# Side-chain swaps in a nanobody against a BolA family regulator

The target is a bacterial BolA family transcriptional regulator.

Target sequence: MNPAEIVSMIQNEIPDAEVHPEGEGCNFKITVLSSEFAGKTMLQQHQRVNKILAPSLASGALHAVTLVTRTPA

Starting nanobody, numbered sequentially along the chain: EVKLVESGGGLVQPGGSLRLSCAASGFTFSKYWMAWYRQTPGKQRDLVADIDTAGNTNYGDSVKGRFTISRDNTKNTVYLQMNSLKPEDTAVYYCTASGELGDELTMFSSSWGQGTQVTVSS

The predicted pose of the binder on its target:
């Protein structure tokens, strides 16, 4: 899976997201910033993005992902 | 090495039951969310059920009341009990694992990506 596909997949569900994928192949560290995370626990933020990425993990398009979620400064 | 291995699928009549298993190794199972997804041909993968580290569960609308996700931390296994099966439940079923370390979430898929086939036919 390429970085542009990761960005598009997340932005389709979170249109204002700033997405920074680092890695190659099926192994990535992904940082997602969105104002929608304001007022949410870290668990809620992670679960939101996990649900977006998990189908790709289940298919094997992504194998190992480290996710960081933040609100914009 | 992280391993997730799905099993327990098969051919079943409508109204029947199956129990799927996802055996896990290579990580601290009790610290990870476990989830089941399913894939029908030509469709996107759908969330079937998930279970967090405290045992809280969530289900897709089409399976609520019929499917039950559970986990056994002594066996490093997550289960999906599927009751009152319908032809629309026919799919390949996959498991995933997600875990938090500090402010990061780590997510894994099965290394084989094959899933387990469930077929419900009259």
């Amino acid at each position: 899976m390429n970085p542009a596909e990761i960005v598009s997949m997340i932005q389709n569900e979170i249109p204002d997201a700033e997405v920074h994928p680092e890695g190659e192949g099926c192994n990535f560290k992904i940082t997602v910033l969105s104002s929608e995370f304001a007022g949410k626990t870290m668990l809620q933020q992670h679960q939101r993005v996990n649900k977006i990425l998990a189908p790709s993990l289940a298919s094997g398009a992504l194998h190992a992902v480290t996710l960081v979620t933040r609100t914009p400064a | 090495e992280v391993k997730l291995v799905e099993s327990g699928g098969g051919l079943v009549q409508p109204g029947g039951s199956l129990r799927l298993s996802c055996a896990a190794s290579g990580f601290t199972f009790s610290k990870y969310w476990m989830a089941w997804y399913r894939q029908t041909p030509g469709k996107q993968r759908d969330l079937v059920a998930d279970i967090d580290t405290a045992g809280n569960t969530n289900y897709g609308d089409s399976v609520k009341g019929r499917f039950t996700i559970s986990r056994d931390n002594t066996k490093n296994t997550v289960y999906l009990q599927m009751n009152s099966l319908k032809p629309e439940d026919t799919a390949v079923y996959y498991c995933t694992a997600s875990g938090e370390l500090g402010d990061e979430l780590t997510m894994f898929s099965s290394s084989w990506g094959q899933g387990t086939q469930v077929t419900v036919s009259s």

All structures and binding effects described here are predicted by computation, and none has been measured.

## 1. S98Y/D103W/S109T

The mutant S98Y/D103W/S109T ranks lower than the starting design. Originally, binder S98 hydrogen-bonds to target N50, D103 forms a salt bridge with target R70, and S109 hydrogen-bonds to target L57, L62 and H63. The mutant cannot be placed reliably, so its contacts are unknown. Extra bulk may disturb these polar contacts of the CDR3 loop.

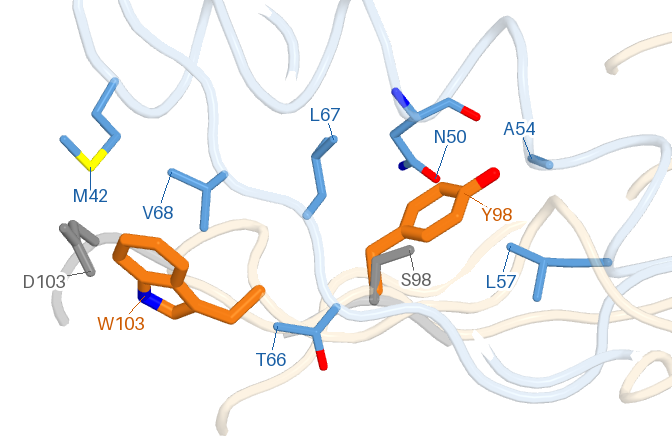
D103W and S98Y overlaid on the earlier pose near target M42, N50 and V68, with old side chains gray, new ones orange and target residues blue. Each close-up shows one of several predicted models, with close polar atoms joined by dashes; the description keeps to bonds found in a majority of the models.

## 2. W33F/D103S/S109T

W33F/D103S/S109T is a poorer predicted binder than the start, with no dependable binding geometry. Phenylalanine shrinks the CDR1 ring that rests against target L43 and Q47, while serine lacks the charge that pairs binder D103 with target R70. S109T recurs from mutant 1, but its own effect is not isolated.

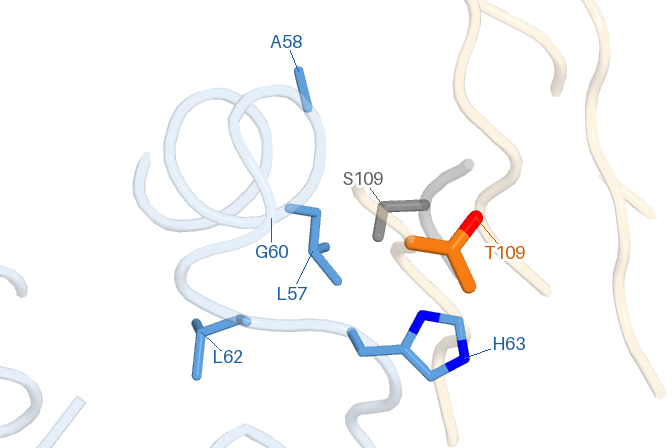
S109T overlaid on the earlier pose near target L57, L62 and H63.

## 3. W33Y/S98G/S110D

Together, W33Y/S98G/S110D are expected to hurt, so the start remains the current lead. Glycine removes the hydroxyl that bonds to target N50, tyrosine changes the ring beside target L43, and aspartate adds charge where binder S110 only grazes target H63. The mutant's placement is too uncertain to show which change matters.

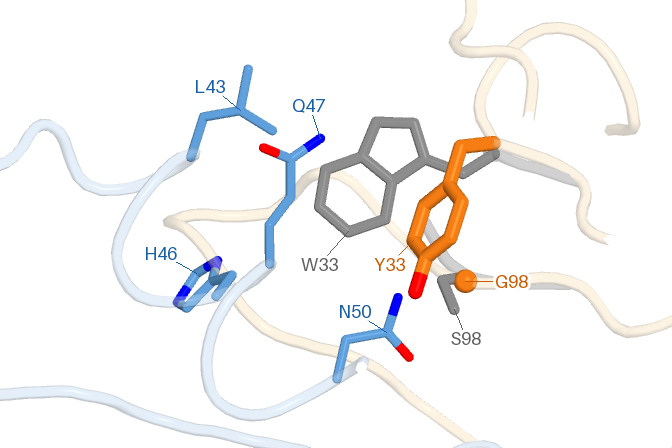
W33Y and S98G overlaid on the earlier pose near target L43, Q47 and N50.

## 4. D103G/F108M/S109R

D103G/F108M/S109R scores below the current lead. It gives up the carboxylate facing target R70 and the aromatic ring against target A64. It also puts a long, charged side chain where binder S109 bonds to the target loop at L62 and H63. Each could be costly, but no trustworthy pose is available to tell.

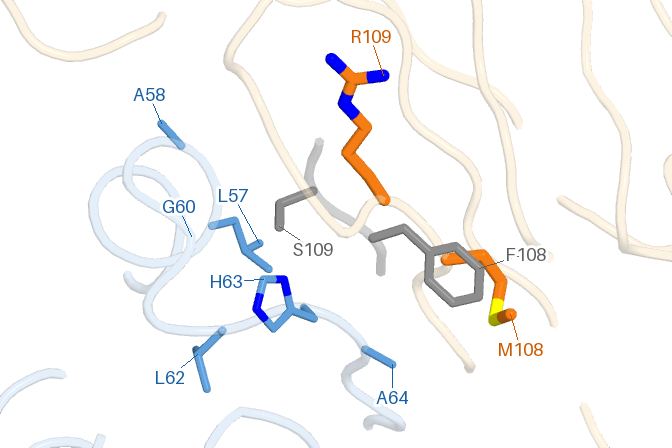
S109R and F108M near target L57, H63 and A64.

## 5. W33Y/D50N/G99Y

W33Y/D50N/G99Y ranks higher and becomes the current lead. Binder Y33 keeps tryptophan's contact with target L43, though not with Q47. In CDR2, the new N50 also reaches target L43, where aspartate had no stable partner; Y99, like the glycine before it, has none.

Elsewhere, binder Q44, R45 and N58 gain contacts with target P55, A58 and Q47 respectively, while D103 loses a backbone hydrogen bond to target H46. The gain may reflect this broader seating on the target's helices.

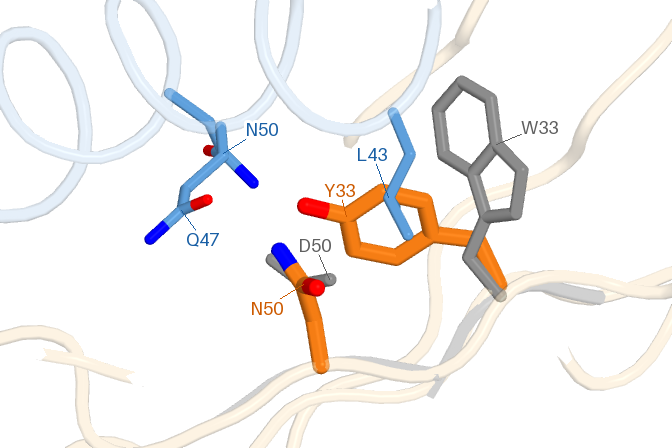
W33Y and D50N near target L43, Q47 and N50, with the old binder overlaid on the new pose.

## 6. Y33W/N50D/Y99F

By the score, Y33W/N50D/Y99F is inferior to the current lead. The restored tryptophan lies against target L43 and H46, and binder D50 trades target L43 for a hydrogen bond to Q47. F99 makes no lasting contact, and binder M107 loses target L67. With both gains and losses, the contacts do not clearly explain the drop.

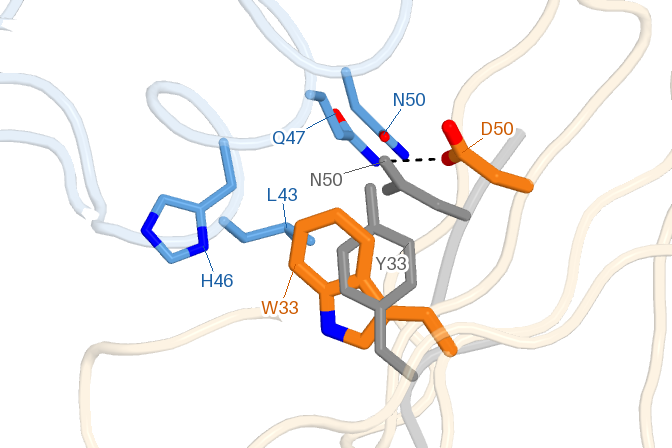
Y33W and N50D near target L43, H46 and Q47.

## 7. Y33E/T57L/M107F

The swaps Y33E/T57L/M107F yield a poorer predicted binder. Binder E33 still meets target L43, but sets a charge against a hydrocarbon side chain. Binder position 57 remains peripheral. F107 keeps the backbone hydrogen bond to target V65, yet loses methionine's packing against target L57 and V65. A rigid ring may follow this surface less well than a flexible chain.

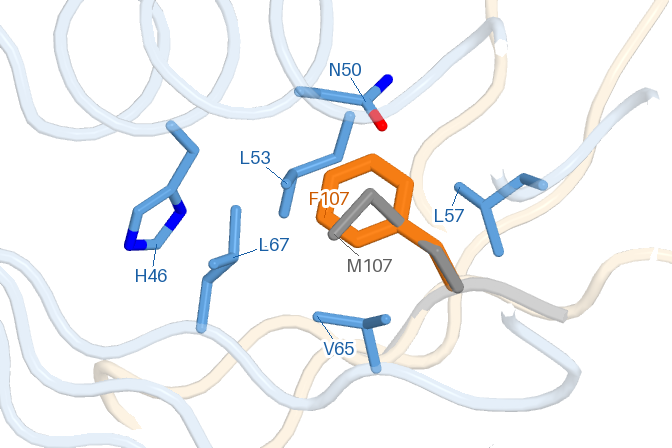
M107F near target N50, L57, V65 and L67.

## 8. N58L/F108W/S110D

N58L/F108W/S110D is expected to help, and all three swaps are carried forward. Binder L58 gives up asparagine's hydrogen bond to target Q47, but extends its packing from target L43 and Q47 to Q44. Leucine plausibly suits the nonpolar surface formed by L43 and the glutamines' methylene groups. W108 rests on target A64 as phenylalanine did, D110 has no regular partner, and binder W112 gains target A58. No single swap can be credited.

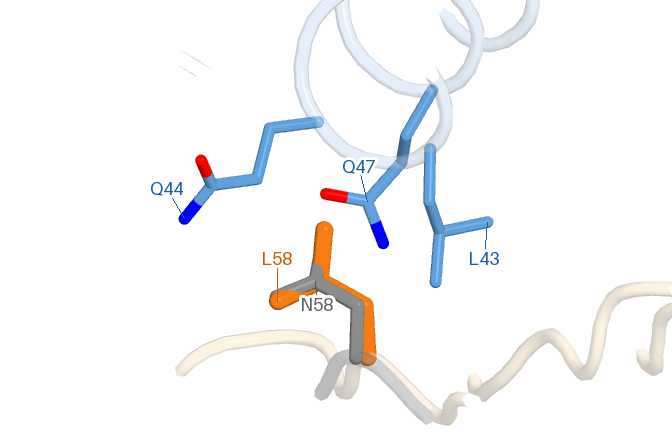
N58L near target L43, Q44 and Q47.

## 9. N50S/Y59L/L105H

N50S/Y59L/L105H ranks lower than the current lead. Binder S50 preserves contact with target Q47, while L59 loses tyrosine's faint touch there. H105 retains the packing against target H46 and the backbone bond to L67, and adds a hydrogen bond to target N50. However, binder Y33 loses its own bond to that asparagine, and binder L47 and D103 lose target Q47 and M42 respectively. The new bond may merely replace an old one at a cost in packing.

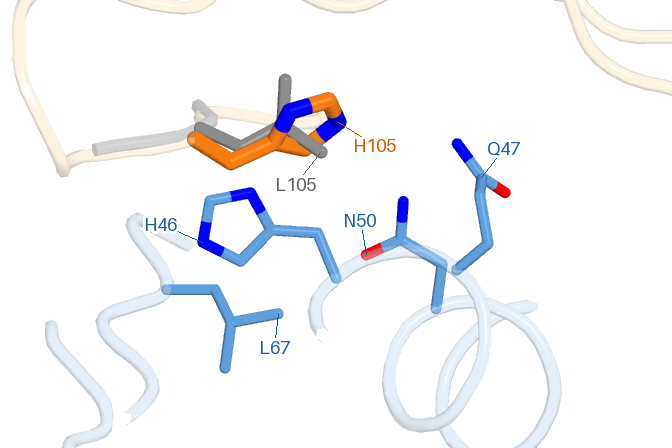
L105H near target H46, N50 and L67.

## 10. D52N/L58F/S109K

D52N/L58F/S109K scores far below the current lead. Binder F58 touches only target Q44, abandoning L43 and Q47, and N52 loses a marginal contact with target L43. K109 keeps the backbone pairing with target H63 but not serine's additional hydrogen bond to it. Poorer fit at both the helix and the loop could account for the large drop.

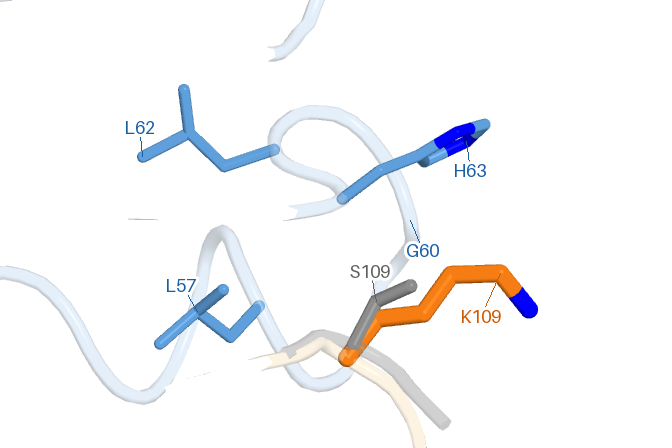
S109K near target L57, L62 and H63.

## 11. N50D/A54G/S98G

N50D/A54G/S98G is a better predicted binder and takes over as the current lead. Binder D50 adds a hydrogen bond to target Q47, whose amide is a natural donor to a carboxylate. Neither glycine site contacts the target consistently, before or after. Binder D52 settles against target L43, while M107 loses packing with target V65 and L67. N50D and S98G each appeared in a lower-ranked mutant, so their value may depend on the surrounding sequence.

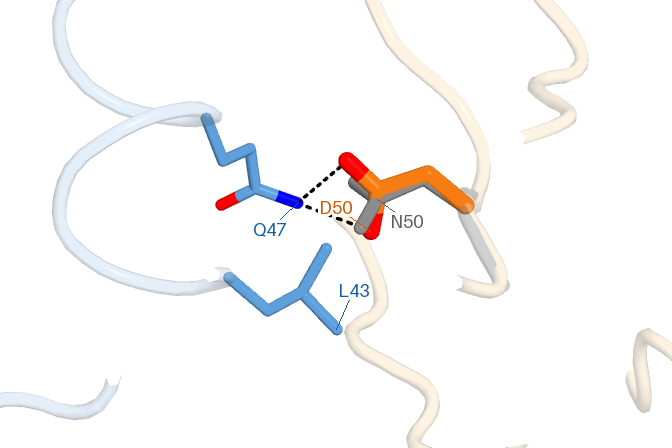
N50D near target L43 and Q47.

## 12. N56G/L58N/W108F

N56G/L58N/W108F is expected to hurt greatly. Returning binder position 58 to asparagine loses target Q44. F108 still meets target A64, and position 56 only skims target L43 either way. Binder M107 also loses target N50, and a new salt bridge from binder D46 to target K51 does not rescue the mutant. The result suggests that L58, W108 or both contributed to mutant 8's gain.

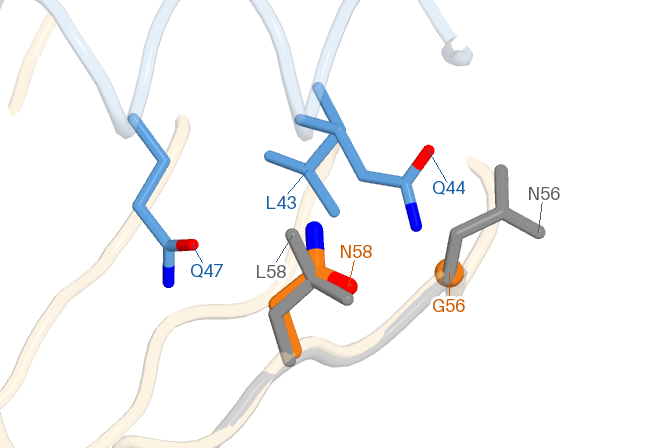
L58N and N56G near target L43, Q44 and Q47.

## 13. T57S/Y59W/T106V

T57S/Y59W/T106V ranks about level with the current lead and is not adopted. Binder positions 57 and 59 stay on the fringe of the interface. V106 replaces threonine's hydrogen bond to target T66 with packing against it. The similar shapes of valine and threonine may explain this tolerance.

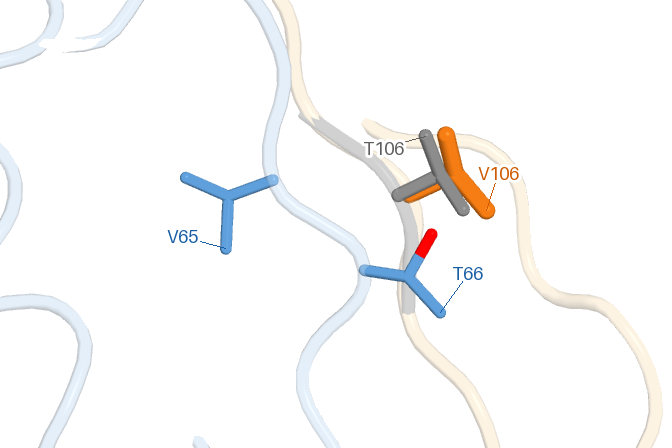
T106V near target V65 and T66.

## 14. Y33S/L58Y/D103E

Y33S/L58Y/D103E is far inferior by the score. Binder S33 no longer reaches target L43. Y58 touches the same residues as leucine, and E103 keeps both target M42 and the salt bridge to R70 while adding a backbone bond to target H46. Losing the ring at position 33 is the most visible cost, although the larger residues may also fit less comfortably.

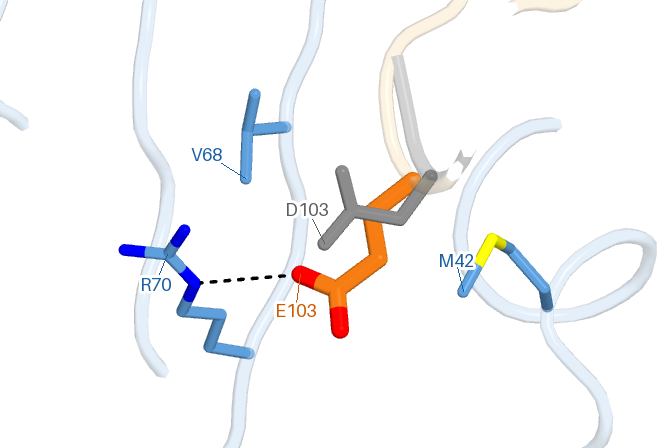
D103E near target M42, V68 and R70.

## 15. K31N/L58N/W108G

K31N/L58N/W108G is a much poorer predicted binder. Binder position 31 has no stable contact in either form. N58 recovers a hydrogen bond to target Q47 but again loses target Q44, and G108 only brushes the patch around target A64 where tryptophan sat. The added bond apparently cannot repay the lost hydrophobic packing.

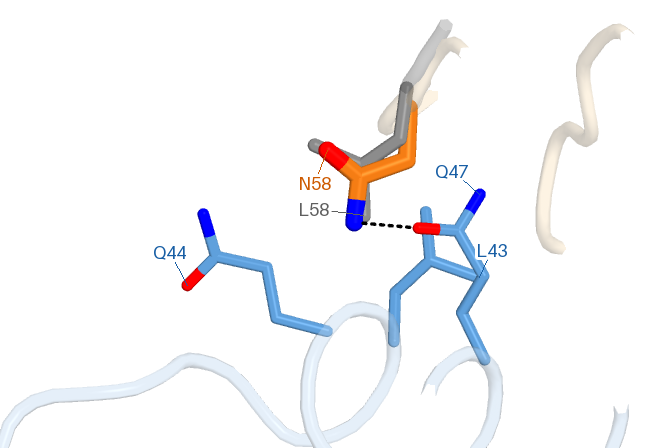
L58N near target L43, Q44 and Q47.

## 16. D52T/T57E/D103N

D52T/T57E/D103N scores below the current lead. Binder T52 keeps its contact with target L43, and E57 remains marginal. N103 still lies against target M42 and gains a backbone bond to H46, but its neutral amide cannot form the salt bridge with target R70. That loss is a plausible cause, alongside binder M107 parting from target N50.

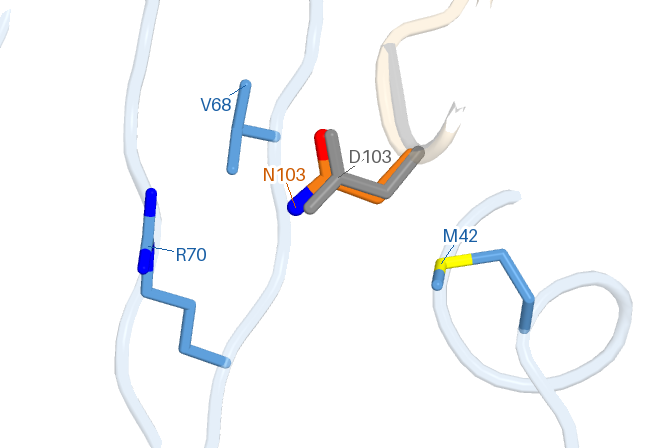
D103N near target M42, V68 and R70.

## 17. Y33L/T106Y/S109V

Y33L/T106Y/S109V ranks far lower, and its position on the target is unresolved. The swaps remove the ring at target L43, enlarge the residue bonded to target T66, and put a branched, nonpolar side chain beside target H63. Crowding at binder position 109 would fit the threonine, arginine and lysine mutants too, but remains an inference.

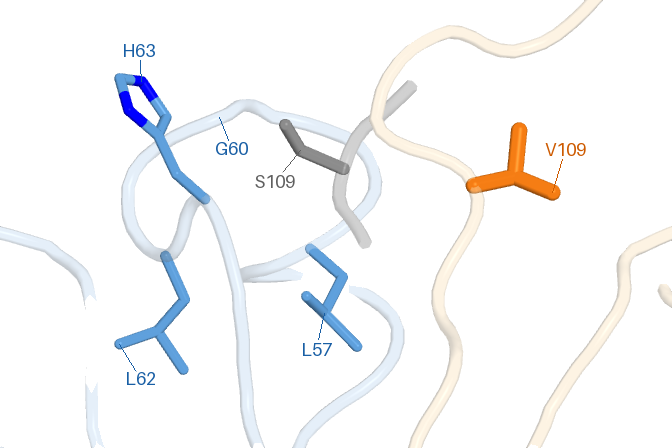
S109V overlaid on the earlier pose near target L57, L62 and H63.

## What the predictions favor

The best design is mutant 11, which ranks far higher than the start. It carries W33Y/A54G/N58L/S98G/G99Y/F108W/S110D, with position 50 back at its original aspartate, and its interface is predicted with confidence.

Final sequence: EVKLVESGGGLVQPGGSLRLSCAASGFTFSKYYMAWYRQTPGKQRDLVADIDTGGNTLYGDSVKGRFTISRDNTKNTVYLQMNSLKPEDTAVYYCTAGYELGDELTMWSDSWGQGTQVTVSS

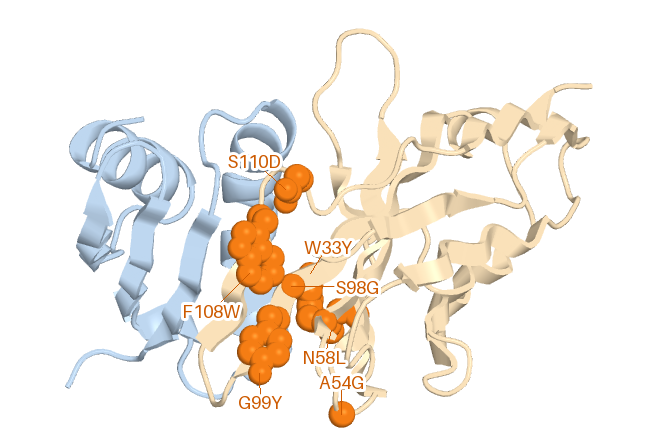
The final complex, with the target pale blue, the binder pale orange and side chains that differ from the start as orange spheres.

The predictions favor a CDR3 whose backbone at L105, M107 and S109 pairs with target L67, V65 and H63. Acidic D103 and E104 complement target R70 and K29, while hydrophobic L105, M107 and W108 cover target H46, L57 and A64.

On the target helix bearing L43, Q44 and Q47, the favored binder residues are tyrosine at 33, leucine at 58 and, in this background, a hydrogen-bonding aspartate at 50. Binder framework residues Y37, Q44, R45 and W112 extend the interface over target A54, P55 and A58.

Because every swap was tested with others, the cautions are tentative. The predictions argue against enlarging S109, removing the charge at 103, stripping the ring from 33 or 108, and replacing L58 with an amide or an aromatic ring. They generally favor keeping well-fitted packing over trading it for an extra hydrogen bond.